A binder has to pay for every surface it takes away from water. On phosphoribosyl-AMP cyclohydrolase, a bacterial enzyme of histidine biosynthesis, the site in question mixes oily side chains with charges of both signs and exposed backbone. The problem is to cover the oily parts without leaving polar groups stranded.

The target sequence, possibly one domain of the enzyme, is: MIKIDWKKQGGLLPAIAQDVETKEVLMLAYVNKDALRLSFETGYAHYYSRSRDQLWKKGETSGHLQKIVSVFLDCDGDTILYLVNQTGAACHTGERTCFFTRLEDVGESDT

The starting design, a 74-residue minibinder, is: GPEDERLARKVERMLAEFRRNPRAFIRKYSLGEVREYSRRIFERAAETGDARLWRLAVRFLEMFVRAQEIEENQ

A model of the two together, with the target as the first chain:
Amino acid sequence: MIKIDWKKQGGLLPAIAQDVETKEVLMLAYVNKDALRLSFETGYAHYYSRSRDQLWKKGETSGHLQKIVSVFLDCDGDTILYLVNQTGAACHTGERTCFFTRLEDVGESDT
Amino acid sequence: GPEDERLARKVERMLAEFRRNPRAFIRKYSLGEVREYSRRIFERAAETGDARLWRLAVRFLEMFVRAQEIEENQ
Repeated sequence: MIKIDWKKQGGLLPAIAQDVETKEVLMLAYVNKDALRLSFETGYAHYYSRSRDQLWKKGETSGHLQKIVSVFLDCDGDTILYLVNQTGAACHTGERTCFFTRLEDVGESDT
Repeated sequence: GPEDERLARKVERMLAEFRRNPRAFIRKYSLGEVREYSRRIFERAAETGDARLWRLAVRFLEMFVRAQEIEENQ
């Protein structure tokens, strides 16, 4: 069994949120142990912001909560997958997912 | 240890009760109690790294979310 080694990555693991119904990858963020604990305690996805040095409950202000359906660990034990029922937009831009710009379109224009 | 085994057995019993009759489970346990057990089993799984405790923690979380949904539909 793979054990989570919180010290391996400075106490953080990447966490992917995936839509349970559409299977879309909604976003990628980070969790520390406390964020994961809050997710288990509440049933809603929590993350850790390195830039703000704080825990955050996804959608707390906007109402666009991520209700957890299940939690997976990747095969190497260093990435968390939250399978979620996503209310509204997952991205702060208003898009359903944060992955809406194709790499080949970066910097492109019609001109 | 012995405290972790008692917790695991309690969590297993709660999971079995929910599977058998979700509505009876919700009448028996407050969501606050269920939340507390979800927190406790997570903390022991994370502290020990024990595979059985991790399986129980995830299954209990799944049940907890379903219990919340049923409560909301009353």

Every structure and binding outcome here is a computational prediction, not a measurement. At the outset, the binder's third and fourth helices lie across the target's helix around R37 and F40 and a strand running through K67 and S70. Each variant carries mutations in the binder and is compared with the incumbent, the best design so far.

E47->Y + E69->P is predicted to be damaging. Binder E47 forms a salt bridge with the target's K33, and binder E69 rests against the target's K67. The variant has no reliable bound model. Tyrosine gives up the charge pairing and proline tends to disrupt helices, so either could be responsible.

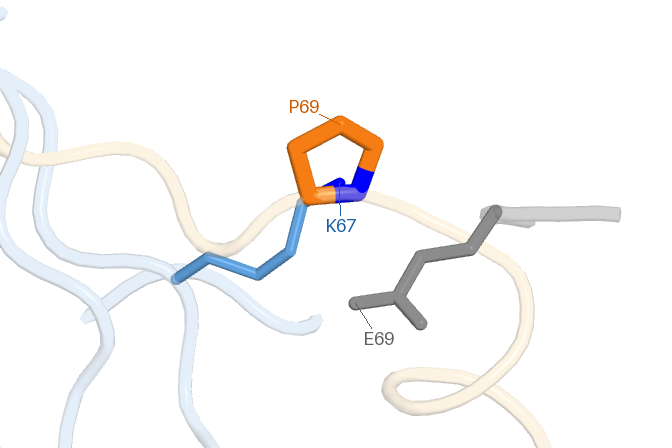
E69->P near target K67, laid onto the incumbent's pose, with the old side chain gray, the new one orange and target residues blue. Only one of the repeated predictions is pictured each time, with dashes for its possible hydrogen bonds; the discussion ignores those that don't recur across predictions.

With S38->N + E69->R, predicted binding is weaker. Binder S38 normally hydrogen bonds to the backbone of target F40, and the variant cannot be placed with confidence. Asparagine may be too long for that bond, or arginine may repel the target's K67.

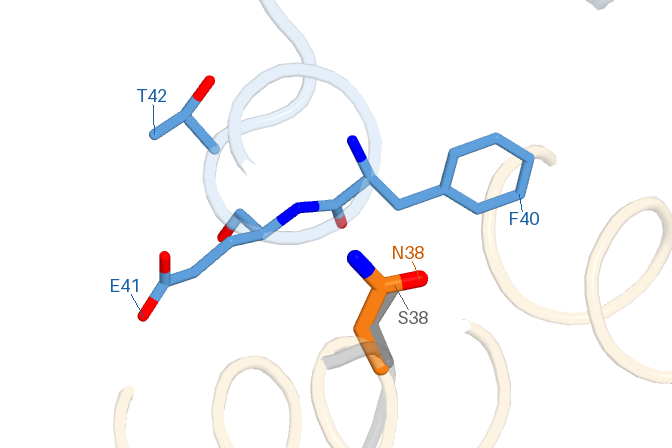
S38->N with target F40, E41 and T42, overlaid on the incumbent's pose.

F42->E + A51->M underperforms in silico. Binder F42 nestles against the target's L36, R37 and F40, while binder A51 only grazes target M1. No dependable pose emerges. Putting a charge in place of a well-packed ring is the likelier culprit, though the mutations are not separated.

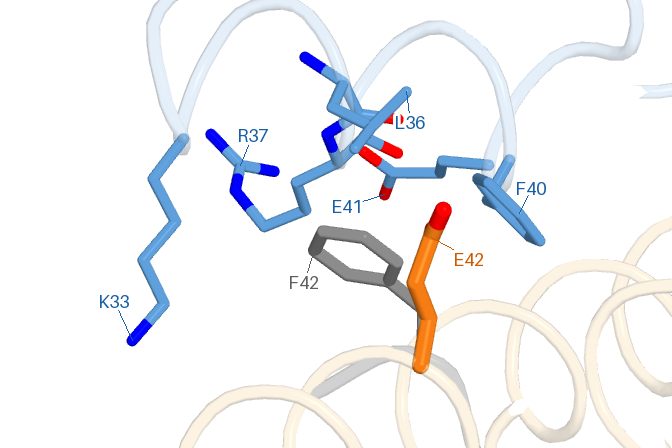
F42->E beside target L36, R37 and F40, overlaid on the incumbent's pose.

E43->R on its own is predicted to be damaging. The binder's glutamate lies against the target's R37, and the mutation sets a positive charge beside another. Repulsion is a reasonable inference, although the variant's placement is too uncertain to show it.

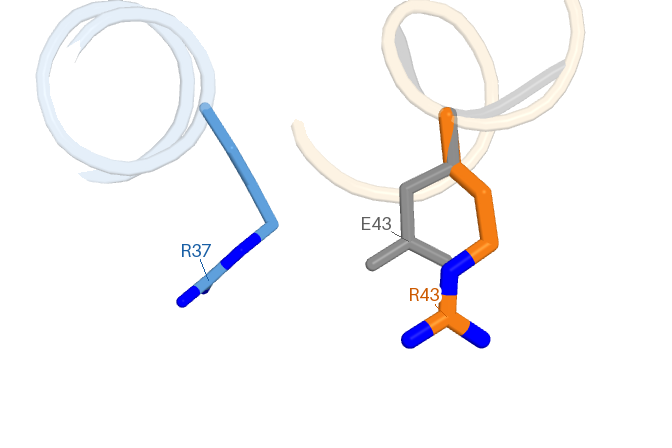
E43->R next to target R37, overlaid on the incumbent's pose.

F64->L gives much stronger predicted binding and becomes the incumbent. Both side chains touch the target's T42, so the local contact explains little. The gains appear elsewhere: the backbone of binder G49 and binder W54 now hydrogen bond to the backbone of target I2. Perhaps the smaller leucine lets the helices settle in a way that engages the target's N-terminus.

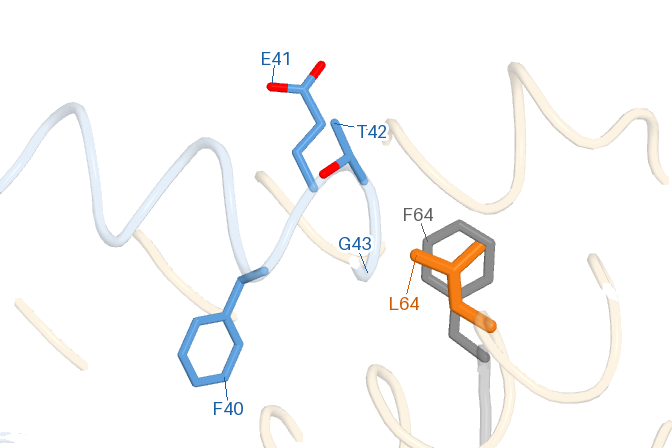
F64->L with target F40, E41, T42 and G43.

R35->V underperforms badly in silico. The binder's arginine lies along the target's E41, and with valine the model finds no convincing arrangement. A short, branched side chain probably cannot replace the reach and positive charge that suit this acidic neighbor.

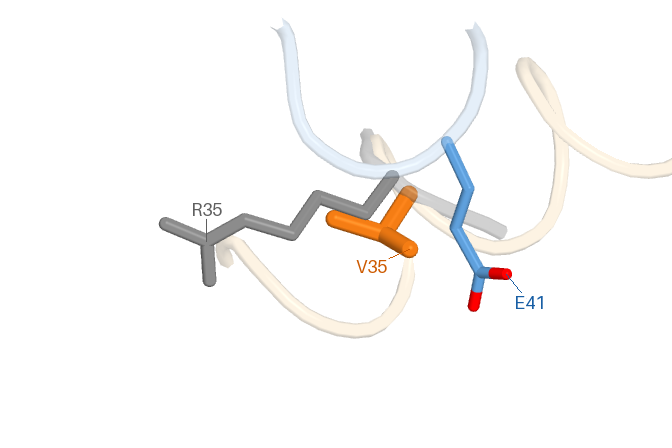
R35->V near target E41, overlaid on the incumbent's pose.

For F42->Q + W54->R + A57->L, predicted binding is far weaker. All three original residues touch the target's F40, and binder W54 also covers target I2 and bonds to its backbone. The bound geometry becomes uncertain. Swapping aromatic rings for polar groups likely strips away nonpolar cover, and leucine may add crowding, but the blame cannot be divided.

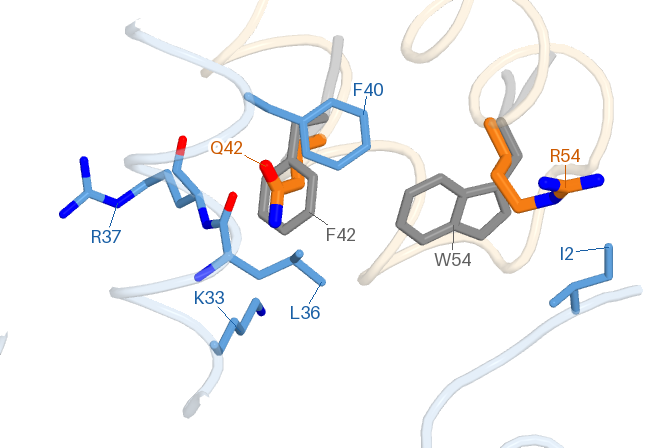
F42->Q + W54->R with target I2, L36, R37 and F40, overlaid on the incumbent's pose.

A46->L + A51->E is predicted to be advantageous, and both mutations carry forward. Binder A46 only brushes the target's K3 and K33, whereas leucine reaches W6 and sits against K33. Binder A51 has no consistent partner, but glutamate lies against target M1 and I2 and hydrogen bonds to the M1 backbone. Both longer side chains seem to extend the interface, and either could supply the gain.

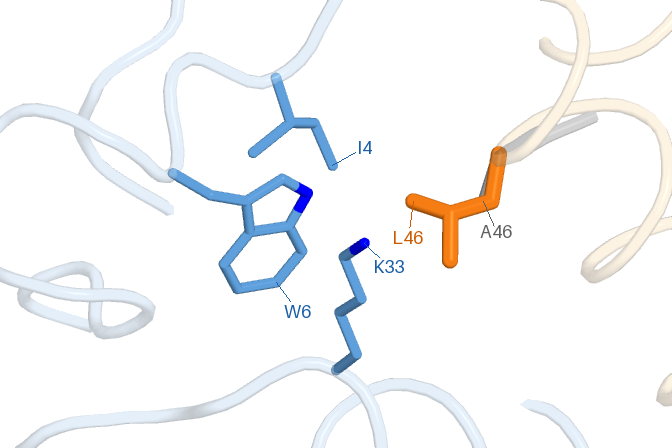
A46->L with target I4, W6 and K33.

E71->V is predicted to be tolerated, with essentially no change. Neither side chain keeps contact with the target, which probably explains the indifference. The incumbent retains E71.

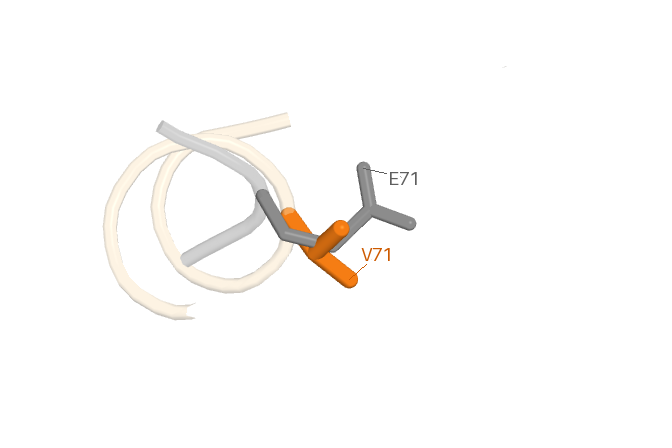
E71->V, with no target residue close enough to draw.

A57->G + E69->D is predicted to be severely damaging. Aspartate preserves the salt bridge that binder E69 makes with target K67 in the incumbent, while glycine nearly loses alanine's contact with target F40. That points tentatively to the missing methyl group, though both substitutions also tend to make a helix less stable.

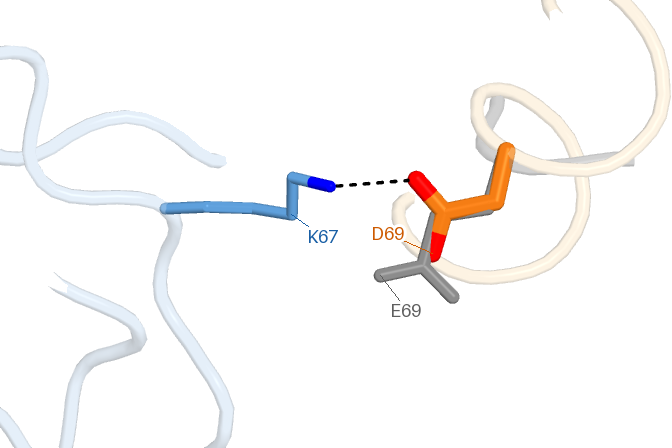
E69->D beside target K67.

Predicted binding falls sharply with F42->Y + E43->R, and no trustworthy complex is obtained. Binder E43 forms a salt bridge with target R37 in this incumbent, and reversing its charge has already hurt in isolation. Tyrosine's hydroxyl may be awkward among the target's L36, R37 and F40, but this pair cannot establish that.

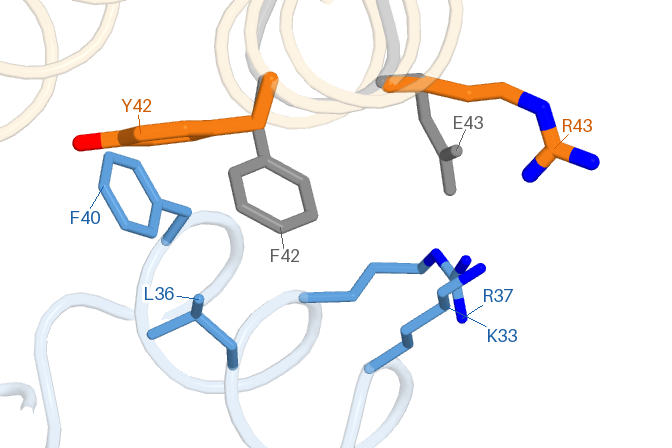
F42->Y + E43->R with target L36, R37 and F40, overlaid on the incumbent's pose.

E43->D + L61->F + Q68->R underperforms by a wide margin in silico. In the incumbent, binder E43 pairs with target R37, L61 fits against target F40 and I68, and Q68 bonds to the backbone of target T42. The variant's pose is unresolved. Shorter reach at 43, extra bulk at 61 and a positive charge near target K67 are all plausible costs.

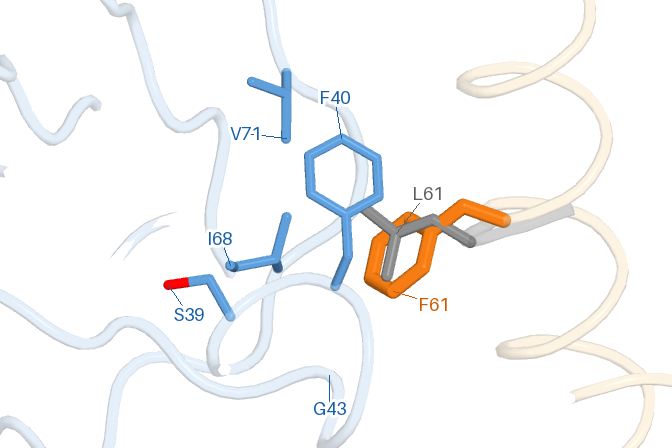
L61->F with target F40, G43, I68 and V71.

L61->K alone makes predicted binding much weaker and leaves no credible docked structure. Leucine offers a nonpolar surface to the target's F40 and I68. Lysine would bring a charge into that oily spot, where shedding water is probably too expensive.

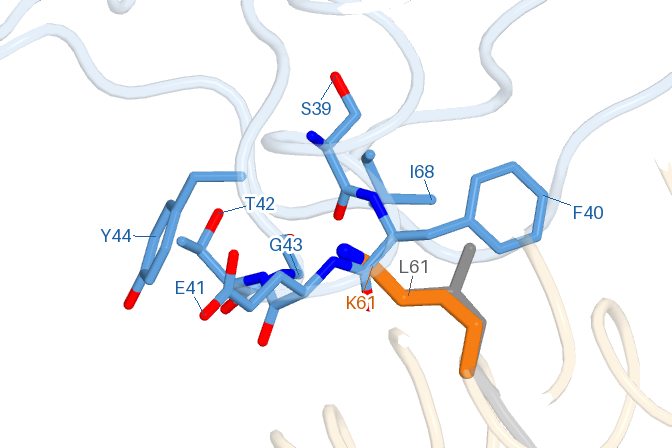
L61->K with target F40, G43 and I68, overlaid on the incumbent's pose.

F42->R + L64->M + E69->I is predicted to be highly damaging. It removes the binder's ring from target L36, R37 and F40 and gives up the salt bridge to target K67; binder L64 by now only skims the target. With no firm pose to inspect, an arginine forced beside target R37 is a suspect rather than a demonstrated cause.

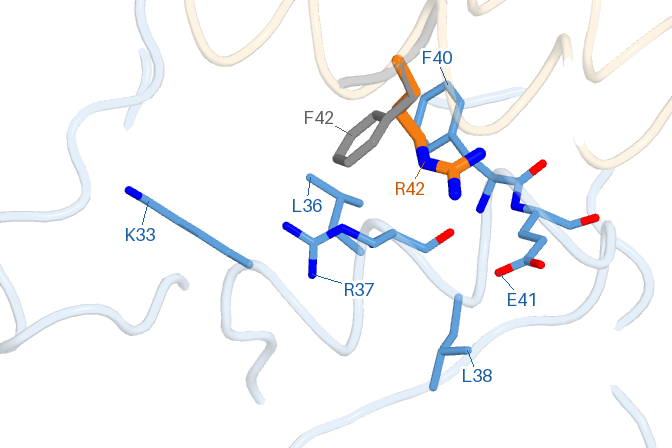
F42->R with target L36, R37 and F40, overlaid on the incumbent's pose.

V58->L heavily underperforms in silico. Leucine touches the target's F40 just as valine does, but other contacts vanish: binder L46 leaves target W6, and the hydrogen bonds from binder W54 to target I2 and from binder E62 to target S70 are lost. One extra carbon may be enough to shift how the whole binder sits.

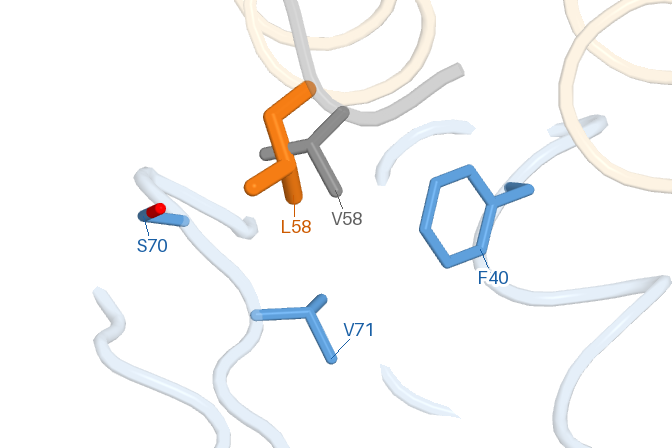
V58->L with target F40, S70 and V71.

E36->N + Q68->M + E69->N outperforms the incumbent in silico and takes its place. Binder E36 sits near the like-charged target E41, and asparagine removes that likely repulsion without making a lasting contact. M68 trades glutamine's hydrogen bond to the target T42 backbone for contact with target Y44 and K67. N69 hydrogen bonds to K67, while binder E72 takes over the salt bridge.

Binder R35 also gains contact with target T42, including a backbone hydrogen bond, although binder W54 loses its bond to target I2. The benefit belongs to the set, since none of these mutations is tried alone.

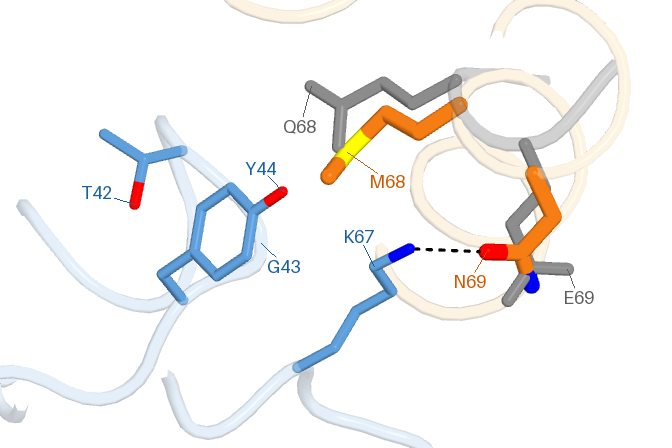
Q68->M + E69->N with target T42, G43, Y44 and K67.

With S38->M, predicted binding is far weaker. Methionine leans on the target's F40 but cannot make serine's hydrogen bond to its backbone. Binder R39 loses target R37 and its salt bridge with target E41, and binder R35 slips off target T42. New contacts from R35 to the E41 backbone and from binder W54 to F40 evidently do not compensate. The position seems to suit a small hydrogen bond donor.

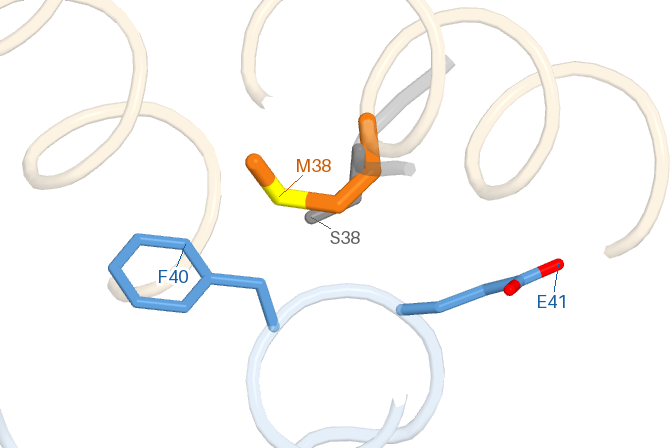
S38->M with target F40 and E41.

F42->L is predicted to be damaging. Leucine keeps the ring's partners, target L36, R37 and F40, and binder W54 regains its bond to target I2. However, binder R35 loses its hold on target T42, and binder L46 parts from target W6. The broad, flat phenylalanine may position the third helix better than leucine can.

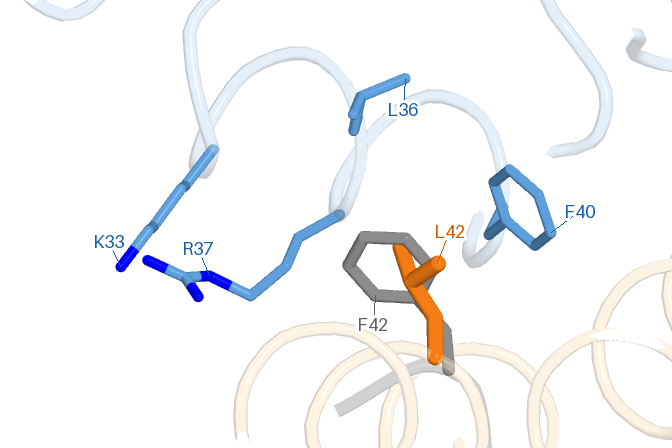
F42->L with target L36, R37 and F40.

R35->Q + L61->I gives much weaker predicted binding. Glutamine still touches target E41 but lacks arginine's charge and its contacts with target T42. Isoleucine keeps target F40 and I68 and adds G43, yet binder V58 loses F40, even as binder W54 recovers its bond to target I2. The earlier valine result makes the lost arginine a good suspect, but isoleucine's different branching may contribute.

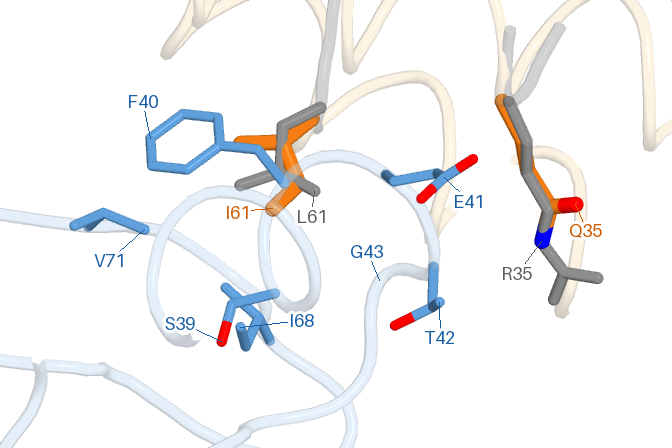
R35->Q + L61->I with target F40, E41, T42, G43 and I68.

The best design overall therefore carries E36->N + A46->L + A51->E + F64->L + Q68->M + E69->N. It far outperforms the starting design in silico, and its interface is predicted with confidence.

Its sequence is: GPEDERLARKVERMLAEFRRNPRAFIRKYSLGEVRNYSRRIFERALETGDERLWRLAVRFLEMLVRAMNIEENQ

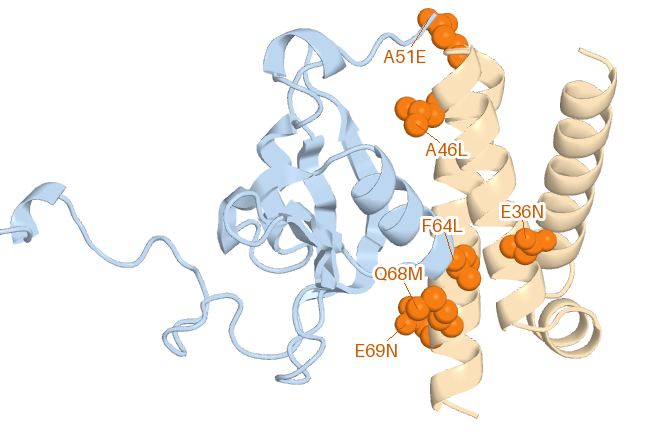
The final complex, with the target pale blue, the binder pale orange and side chains that differ from the start shown as orange spheres.

The predictions favor a closely fitted nonpolar cradle around the target's F40. On the binder, that means phenylalanine at 42, a small side chain at 57, valine at 58 and leucine at 61. A small hydroxyl-bearing residue at 38 secures the F40 backbone. Charges in the cradle look costly, and even conservative swaps at 42 and 58 fare worse.

Around that center, the favored binder places R35 and R39 by the target's E41, an acid at 43 by target R37, and E62 by target S70. Target K67 is served by binder M68, N69 and E72, so position 69 need not be acidic. Toward the target's N-terminus, binder L46, G49, E51 and W54 add nonpolar cover and backbone hydrogen bonds, and leucine is preferred to phenylalanine at 64, apparently for indirect reasons. The changes to avoid are shortening R35, putting a positive charge opposite target R37, and adding bulk at 38 or 58, where a side chain can touch the target and still cost contacts elsewhere.